# A nanobody against a pyridoxamine 5'-phosphate oxidase domain protein

The target is a pyridoxamine 5'-phosphate oxidase N-terminal domain-containing protein from Actinomycetes.

Target sequence: MEDNTWTPPISPGKKALPEEVGLWLEARACPTVATVEPDGRPQLSVVWAHCTAQDVLFATVRGRRKYDNIVRNPHVTVLISPPDDQDHYVEIRGTAQIEGDGRELIDLLHERHRGTRPYPWDGPDDERVVVRVVPDRILVFHG

Starting nanobody, numbered sequentially along the chain: DVQLQASGGGSVQAGGSLRLSCVASQNISGFTFMGWYRQVPGSQRERVALILTKLILYAGSVEGRFTISRDNAKNSIYLQMNNLKPEDSAVYYCRAERGTSYWGQGTQVTVSS

Structure prediction before any mutation:
Amino acid sequence: MEDNTWTPPISPGKKALPEEVGLWLEARACPTVATVEPDGRPQLSVVWAHCTAQDVLFATVRGRRKYDNIVRNPHVTVLISPPDDQDHYVEIRGTAQIEGDGRELIDLLHERHRGTRPYPWDGPDDERVVVRVVPDRILVFHG
Amino acid sequence: DVQLQASGGGSVQAGGSLRLSCVASQNISGFTFMGWYRQVPGSQRERVALILTKLILYAGSVEGRFTISRDNAKNSIYLQMNNLKPEDSAVYYCRAERGTSYWGQGTQVTVSS
Repeated sequence: MEDNTWTPPISPGKKALPEEVGLWLEARACPTVATVEPDGRPQLSVVWAHCTAQDVLFATVRGRRKYDNIVRNPHVTVLISPPDDQDHYVEIRGTAQIEGDGRELIDLLHERHRGTRPYPWDGPDDERVVVRVVPDRILVFHG
Repeated sequence: DVQLQASGGGSVQAGGSLRLSCVASQNISGFTFMGWYRQVPGSQRERVALILTKLILYAGSVEGRFTISRDNAKNSIYLQMNNLKPEDSAVYYCRAERGTSYWGQGTQVTVSS
């Protein structure tokens, strides 16, 4: 349950995500994440994601393409639309931070998207991590 | 400036129904979402139901019993509340969001056992 009925103004030095981003993710929107390849080309993948009031969170595995790209170049872009309305979207340009154990996050996301927990498809050697995307620019488009 | 006028509250016995209405002073097709929240004294407002362009979200406690709808021609949203329970008693507020939140004055719903 969202615990406030007010959307506070964006404070100096903080960026709040548009409230609809959290609502779309709650409704199982699947964002596209762009990372930067060694040769400068964008690499896109679809993720399950969660958010705080400020940041977007997703879980990946150490050594996957997007993980390696983020370690090399932490600039990422996230595109989010409502699940069945592609004429609205939010583009989030930000800096990715790799954080510790992502097991709780991937379990939360699996439960949201598939109805059960735990997430069943990590192998014994997979190291699940959280990626926190800290926005520095947020663009909203609606048709 | 957007004004929201909520109505339709009242007293009913458990198992009864009420329909809330919220009329906006401006065209509602431009809002990112509209919806209903409720508040019991001493608690924070809680989300009950939201309607976005094509997406509808309900609080788990009301799903299957409450239905939100929108009529763009009347600049209105509605909340049909069926099988009401005493725990649904609250002041119900409508909300409209367009970068800024707009709130109605609220309408009291009281459900007695």

Every structure and binding outcome here is a computer prediction, not a measurement.

## The binder's three loops

Step 1 puts tyrosine in place of Thr32 in the binder's CDR1 loop, and serine in place of Leu52 and tyrosine in place of Leu55 in CDR2. The starting design has no reliable placement on the target, so these residues have no known partners. The variant ranks worse and is dropped. Its placement is also uncertain, so contacts cannot explain why.

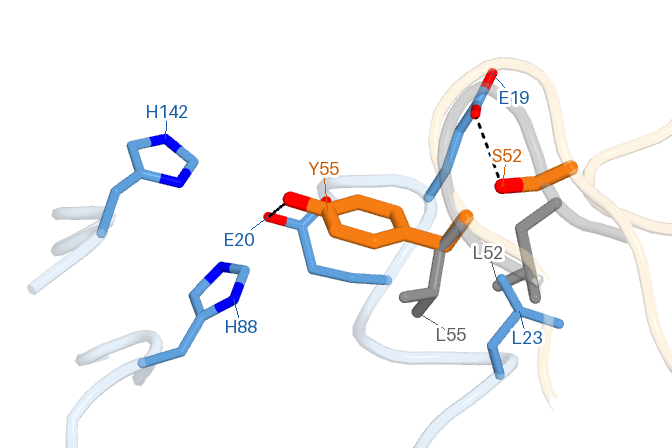
Tyrosine at 55 and serine at 52 near target Glu19, Glu20, Leu23, His88 and His142, with the old binder overlaid on the new pose, old side chains gray, new ones orange and target residues blue. Each close-up shows one of several predicted models, with close polar atoms joined by dashes; the text follows the consensus of the predictions, so the two can differ.

Step 2 tries glutamine in place of Thr100 in the starting design's CDR3, again with no known partner. Predicted binding is reduced, and threonine stays. Without a dependable pose, there is no structural reason to offer.

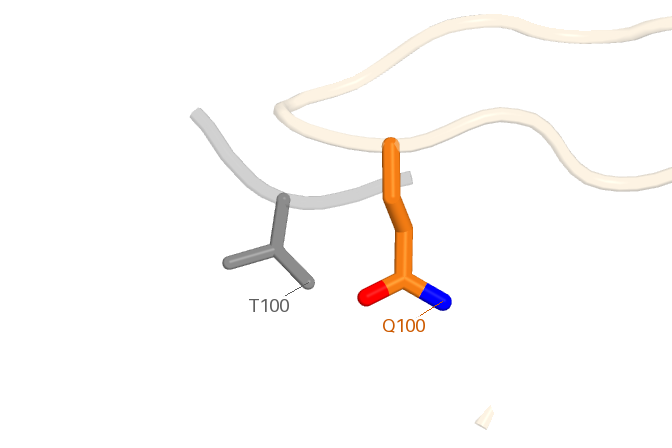
Glutamine in place of Thr100, with no target residue close enough to draw.

Step 3 puts arginine in place of the binder's Thr32, whose contacts are likewise undefined. The substitution is computed to be favorable, making this the best design so far. A credible pose emerges, with Arg32 lying against target Glu20 and His142 and forming a salt bridge to Glu20. That pairing of opposite charges probably helps fix the nanobody's position.

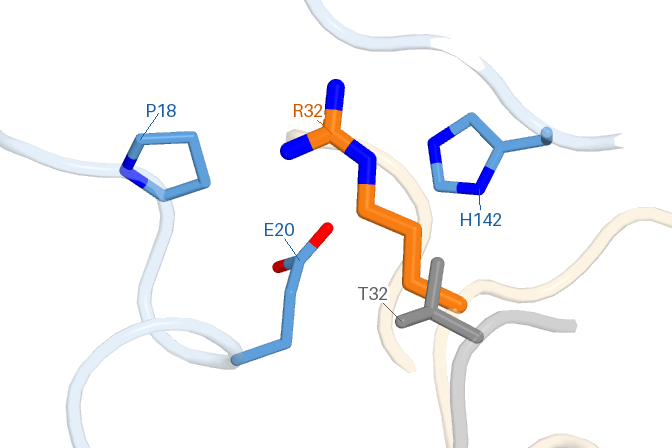
Arginine in place of Thr32, with target Pro18, Glu20 and His142.

## Around the target helix at Leu23

Step 4 introduces asparagine in place of Phe33, histidine in place of Thr53 and methionine in place of Leu57. In the best design so far, Phe33 rests against target Glu19 and Leu23, Thr53 against target His88, and Leu57 against target Leu23. The variant ranks far worse and is discarded. Its pose becomes unreliable. Removing an aromatic ring from beside the greasy Leu23 is a plausible cause, but any of the substitutions could contribute.

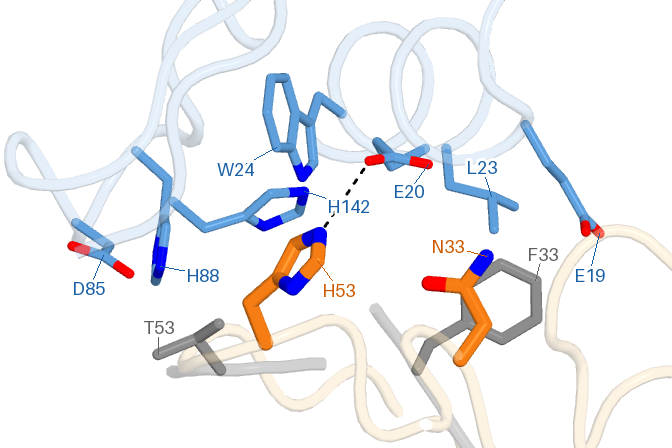
Histidine at 53 and asparagine at 33, with target residues including Glu19, Leu23, Asp85 and His88.

Step 5 returns to glutamine in place of Thr100, now with Arg32 present. The binder's threonine makes no lasting contact with the target. Predicted binding is essentially unchanged, and the substitution is not adopted. Glutamine finds no partner either, suggesting that this position lies outside the interface.

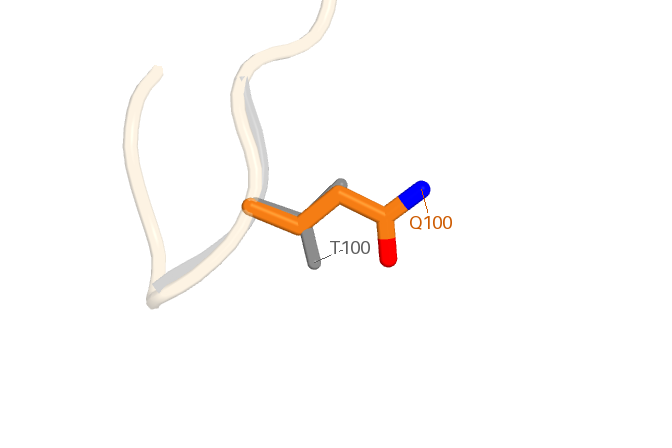
Glutamine in place of Thr100, with the old binder overlaid on the new pose and no target residue near enough to show.

Step 6 tests tyrosine in place of the binder's Leu52, which sits against target Leu23. This is computed to be strongly unfavorable, so leucine stays. The nanobody no longer settles into a trustworthy pose. The likely reading is that a large, rigid ring with a polar tip fits poorly where leucine meets the helix.

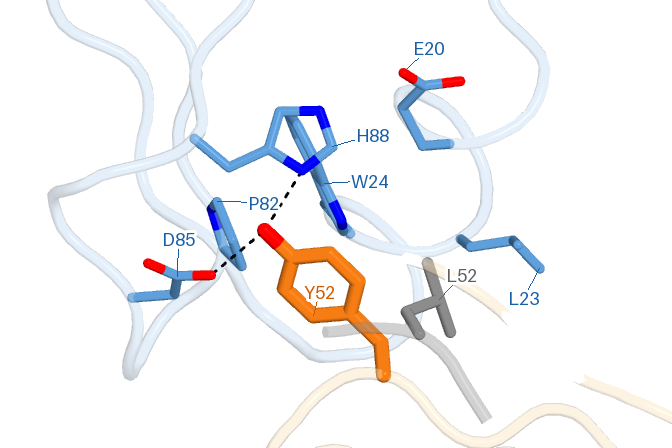
Tyrosine in place of Leu52, with target residues including Leu23, Trp24, Pro82 and His88.

## Target Glu19, Glu20 and the CDR2 contacts

Step 7 puts tyrosine in place of Glu97 in CDR3, where the binder's negative charge lies close to that of target Glu19. Predicted binding is improved, and this becomes the best design so far. Tyr97 leans against Glu19 and hydrogen-bonds to its backbone. Elsewhere, binder Arg32 reaches target Val140, and binder Thr53 gains a hydrogen bond to target Asp85. The substitution probably helps both by removing repulsion and by adding contact.

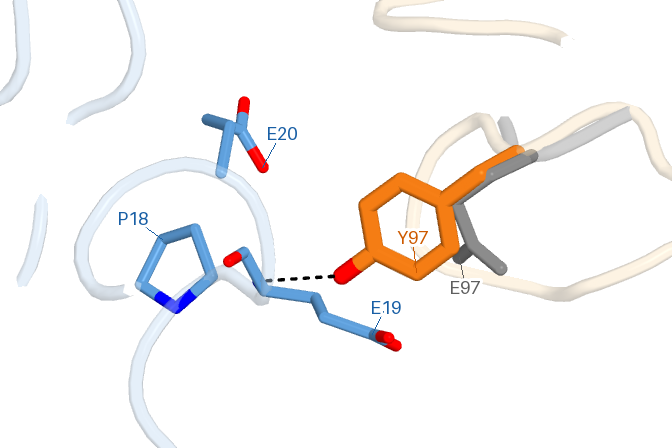
Tyrosine in place of Glu97, with target Pro18, Glu19 and Glu20.

Step 8 combines threonine in place of Arg32, methionine in place of Leu52 and isoleucine in place of Leu57. The arginine touches target Val140 and forms its salt bridge with target Glu20, while both leucines meet target Leu23. The combination ranks worse and is set aside. Thr32 still touches Glu20, but the salt bridge is gone. Met52 and Ile57 keep contact with Leu23, and Met52 adds target Trp24, while binder Thr53 and Lys54 lose their packing against target His88 and Asp85, respectively. Given step 3, the missing charge is the leading suspect, though it is not isolated here.

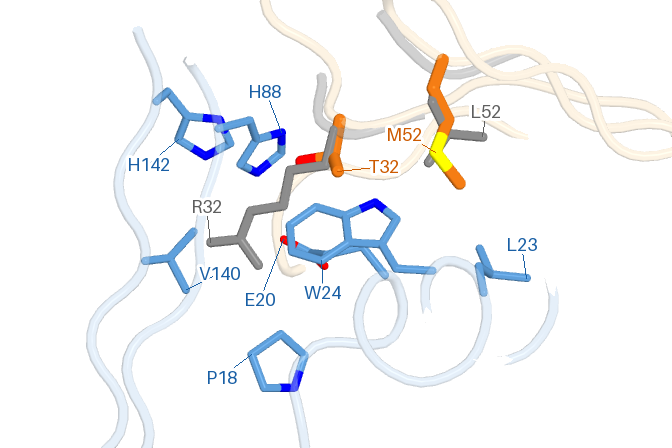
Threonine at 32 and methionine at 52, with target residues including Glu20, Leu23, Trp24 and Val140.

Step 9 brings serine in place of Thr53, glutamine in place of Leu55 and lysine in place of Arg95. On the target, Thr53 hydrogen-bonds to Asp85 and touches His88, Leu55 touches Ala27, and Arg95 forms a salt bridge with Glu19. Predicted binding is reduced, and nothing is carried forward. Lys95 preserves the salt bridge, and Gln55 keeps Ala27 while adding packing and a backbone hydrogen bond at target Pro83. Ser53 retains the bond to Asp85 but loses His88. Binder Leu57 gains target Ala27, and binder Arg32 leaves target Val140. Threonine's methyl group may matter for reaching His88.

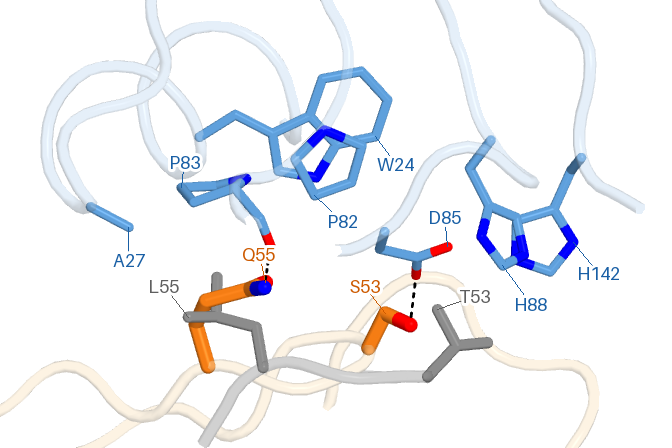
Glutamine at 55 and serine at 53, with target residues including Ala27, Pro83, Asp85 and His88.

Step 10 uses phenylalanine in place of Ser29, asparagine in place of Gly30 and lysine in place of Arg95. Ser29 has a backbone hydrogen bond with target His142, which Gly30 only grazes, and Arg95 pairs with target Glu19. The result ranks better and takes over as the best design so far. Phe29 merely brushes His142, Asn30 has no stable partner, and Lys95 maintains the salt bridge. Binder Ser101 gains a hydrogen bond to Glu19, while binder Thr53 loses its bond to target Asp85. These contacts do not clearly explain the gain.

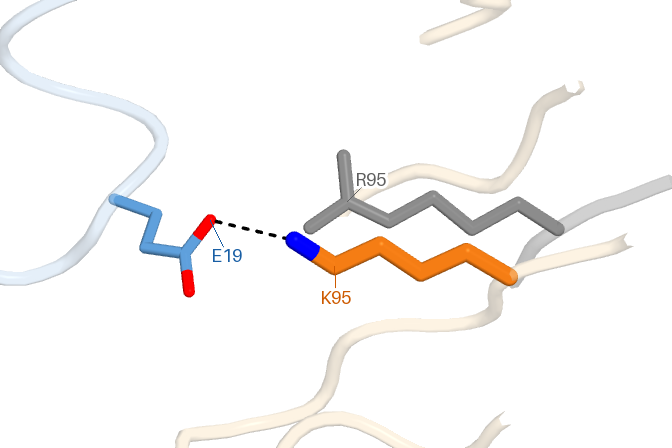
Lysine in place of Arg95, with target Glu19.

## Along the helix and the neighboring target loop

Step 11 places isoleucine in place of Leu50, glutamine in place of Leu55 and asparagine in place of Arg98. Leu50 contacts target Leu23, Leu55 contacts target Ala27, and Arg98 has no consistent partner. The set is computed to be favorable and gives the new best design so far. Ile50 stays against Leu23, and Asn98 remains unengaged. Gln55 again touches Ala27 and target Pro83, hydrogen-bonding to the proline's backbone. Binder Phe33, Arg47 and Leu52 gain packing against target Glu20, Leu23 and Trp24, respectively. A closer fit along the helix may be responsible, though no single substitution can take the credit.

With Gln55 and Lys95 both now present in a better-ranked design, suspicion for step 9 falls more heavily on Ser53.

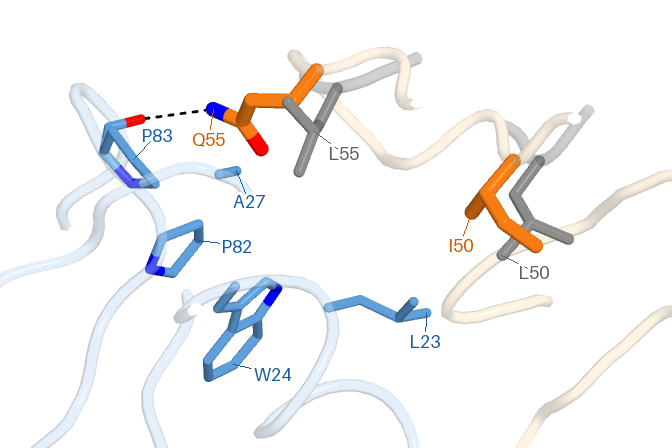
Glutamine at 55 and isoleucine at 50, with target Leu23, Trp24, Ala27, Pro82 and Pro83.

Step 12 tries glutamine in place of the binder's Tyr97, which lies against target Glu19 and bonds to its backbone. The variant ranks worse, so tyrosine stays. Gln97 hardly reaches Glu19, and binder Ser101 loses its hydrogen bond there. Binder Lys54 trades packing against target Asp85 for a backbone hydrogen bond with target Asp84. Since glutamine is also neutral, tyrosine seems to offer more than relief from repulsion.

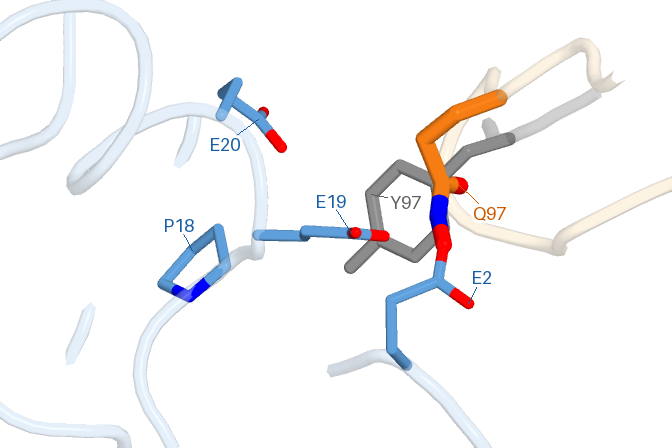
Glutamine in place of Tyr97, with target Glu2, Pro18, Glu19 and Glu20.

Step 13 introduces tryptophan in place of Gln55, arginine in place of Leu57 and lysine in place of Ser101. On the target, Gln55 engages Ala27 and Pro83, Leu57 spans Leu23, Glu26 and Ala27, and Ser101 hydrogen-bonds to Glu19. Predicted binding is greatly reduced, and the variant is dropped. Trp55 spreads over target Leu23, Trp24, Ala27, Pro82 and Pro83 but lacks the backbone hydrogen bond. Arg57 keeps only Ala27, and Lys101 scarcely meets Glu19. Binder Leu52 and Lys54 lose contact with target Leu23 and Asp85, respectively. The bulky ring may crowd out its neighbors, although the other substitutions could matter as much.

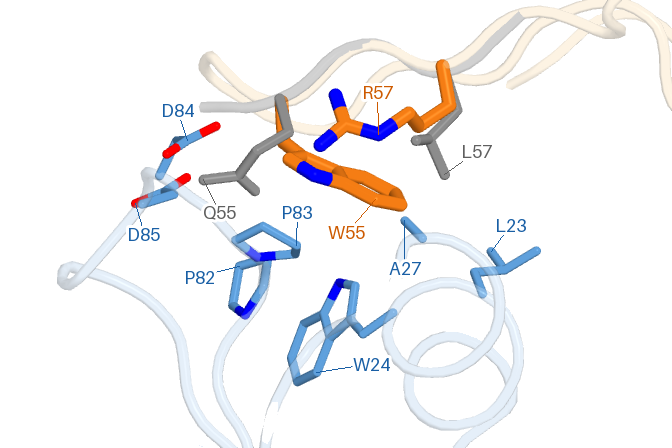
Tryptophan at 55 and arginine at 57, with the old binder overlaid on the new pose and target residues including Leu23, Trp24, Ala27 and Pro83.

Step 14 puts tyrosine in place of Phe29, asparagine in place of Leu52 and phenylalanine in place of Tyr97. Phe29 skims target His142, Leu52 nestles against target Leu23 and Trp24, and Tyr97 holds target Glu19. This is computed to be strongly unfavorable and is not kept. No reliable pose remains. A polar amide on the hydrophobic patch and the loss of Tyr97's hydroxyl are both plausible causes.

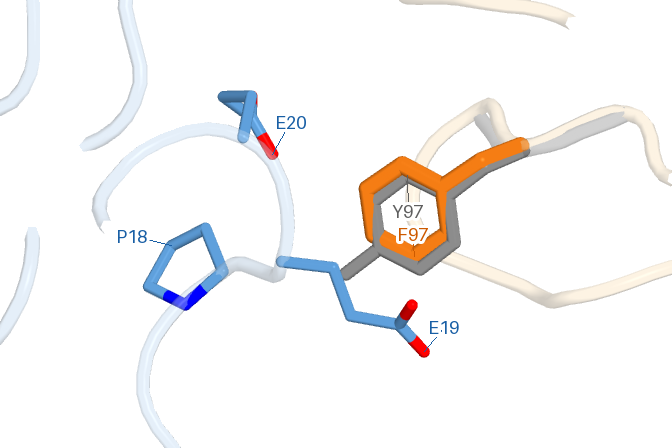
Phenylalanine in place of Tyr97 near target Pro18, Glu19 and Glu20, with the variant overlaid on the earlier design's pose.

Step 15 combines leucine in place of Phe31, isoleucine in place of Leu52 and alanine in place of Ser101. Phe31 lightly touches target His142, Leu52 meets target Leu23 and Trp24, and Ser101 bonds to target Glu19. The variant ranks worse and is set aside. Leu31 has no persistent contact, Ile52 keeps leucine's partners, and Ala101 only grazes Glu19. Binder Thr53 and Lys54 gain hydrogen bonds to target Asp85 and the Asp84 backbone, respectively. Losing serine's hydrogen bond may contribute, but the effects cannot be separated.

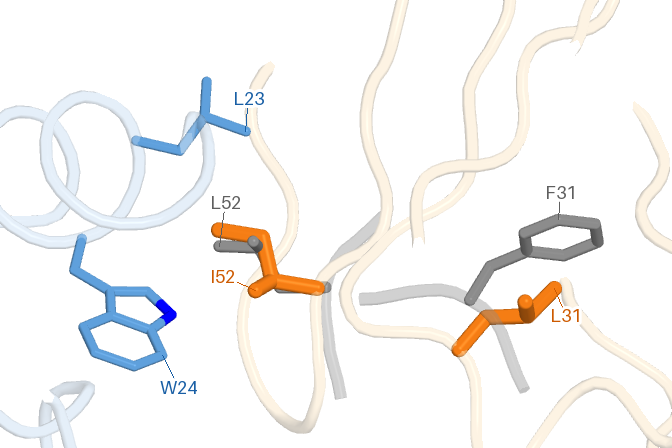
Isoleucine at 52 and leucine at 31, with target Leu23 and Trp24.

## The whole interface

The best design overall comes from step 11. It ranks far better than the start and has a confidently predicted interface, carrying the substitutions Phe29, Asn30, Arg32, Ile50, Gln55, Lys95, Tyr97 and Asn98.

Final sequence: DVQLQASGGGSVQAGGSLRLSCVASQNIFNFRFMGWYRQVPGSQRERVAIILTKQILYAGSVEGRFTISRDNAKNSIYLQMNNLKPEDSAVYYCKAYNGTSYWGQGTQVTVSS

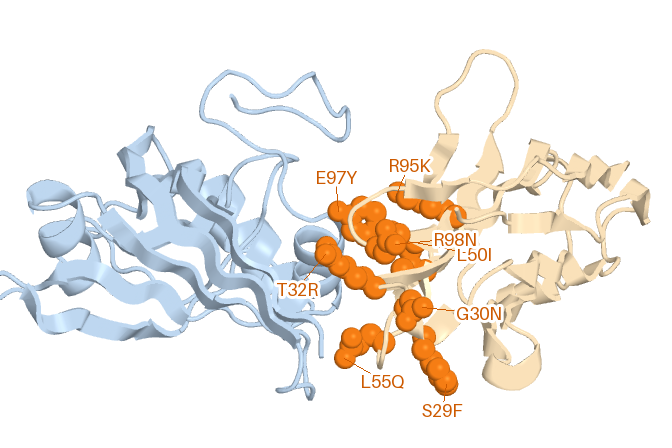
The final complex, with the target pale blue, the binder pale orange and side chains that differ from the start as orange spheres.

The predictions favor a binder that covers the target's helix with nonpolar side chains and complements the acidic residues along it. Binder Phe33, Ile50, Leu52 and Leu57 gather around target Leu23, with Leu52 extending to Trp24 and Leu57 to Ala27. Leucine is the best-supported choice at 52: tyrosine alone is strongly unfavorable, and every other replacement comes in a worse-ranked combination.

Positive charges suit the target's glutamates. Binder Arg32 pairs with Glu20, Lys95 with Glu19, and framework Arg47 with Glu26. Target Glu19 also takes hydrogen bonds from binder Tyr97 and Ser101. Arg32 and Tyr97 have the clearest support, since each improves predicted binding on its own. At the interface's edge, binder Thr53, Lys54 and Gln55 meet target His88, Asp85 and Pro83, respectively, though their individual value is less certain.

The predictions argue against an acidic residue facing target Glu19, an aromatic ring at binder position 52, and giving up Arg32 or Tyr97. More tentatively, they discourage polar or charged replacements at binder positions 33, 52 and 57, extra bulk at 55, and losing the small hydrogen-bonding side chain at 101.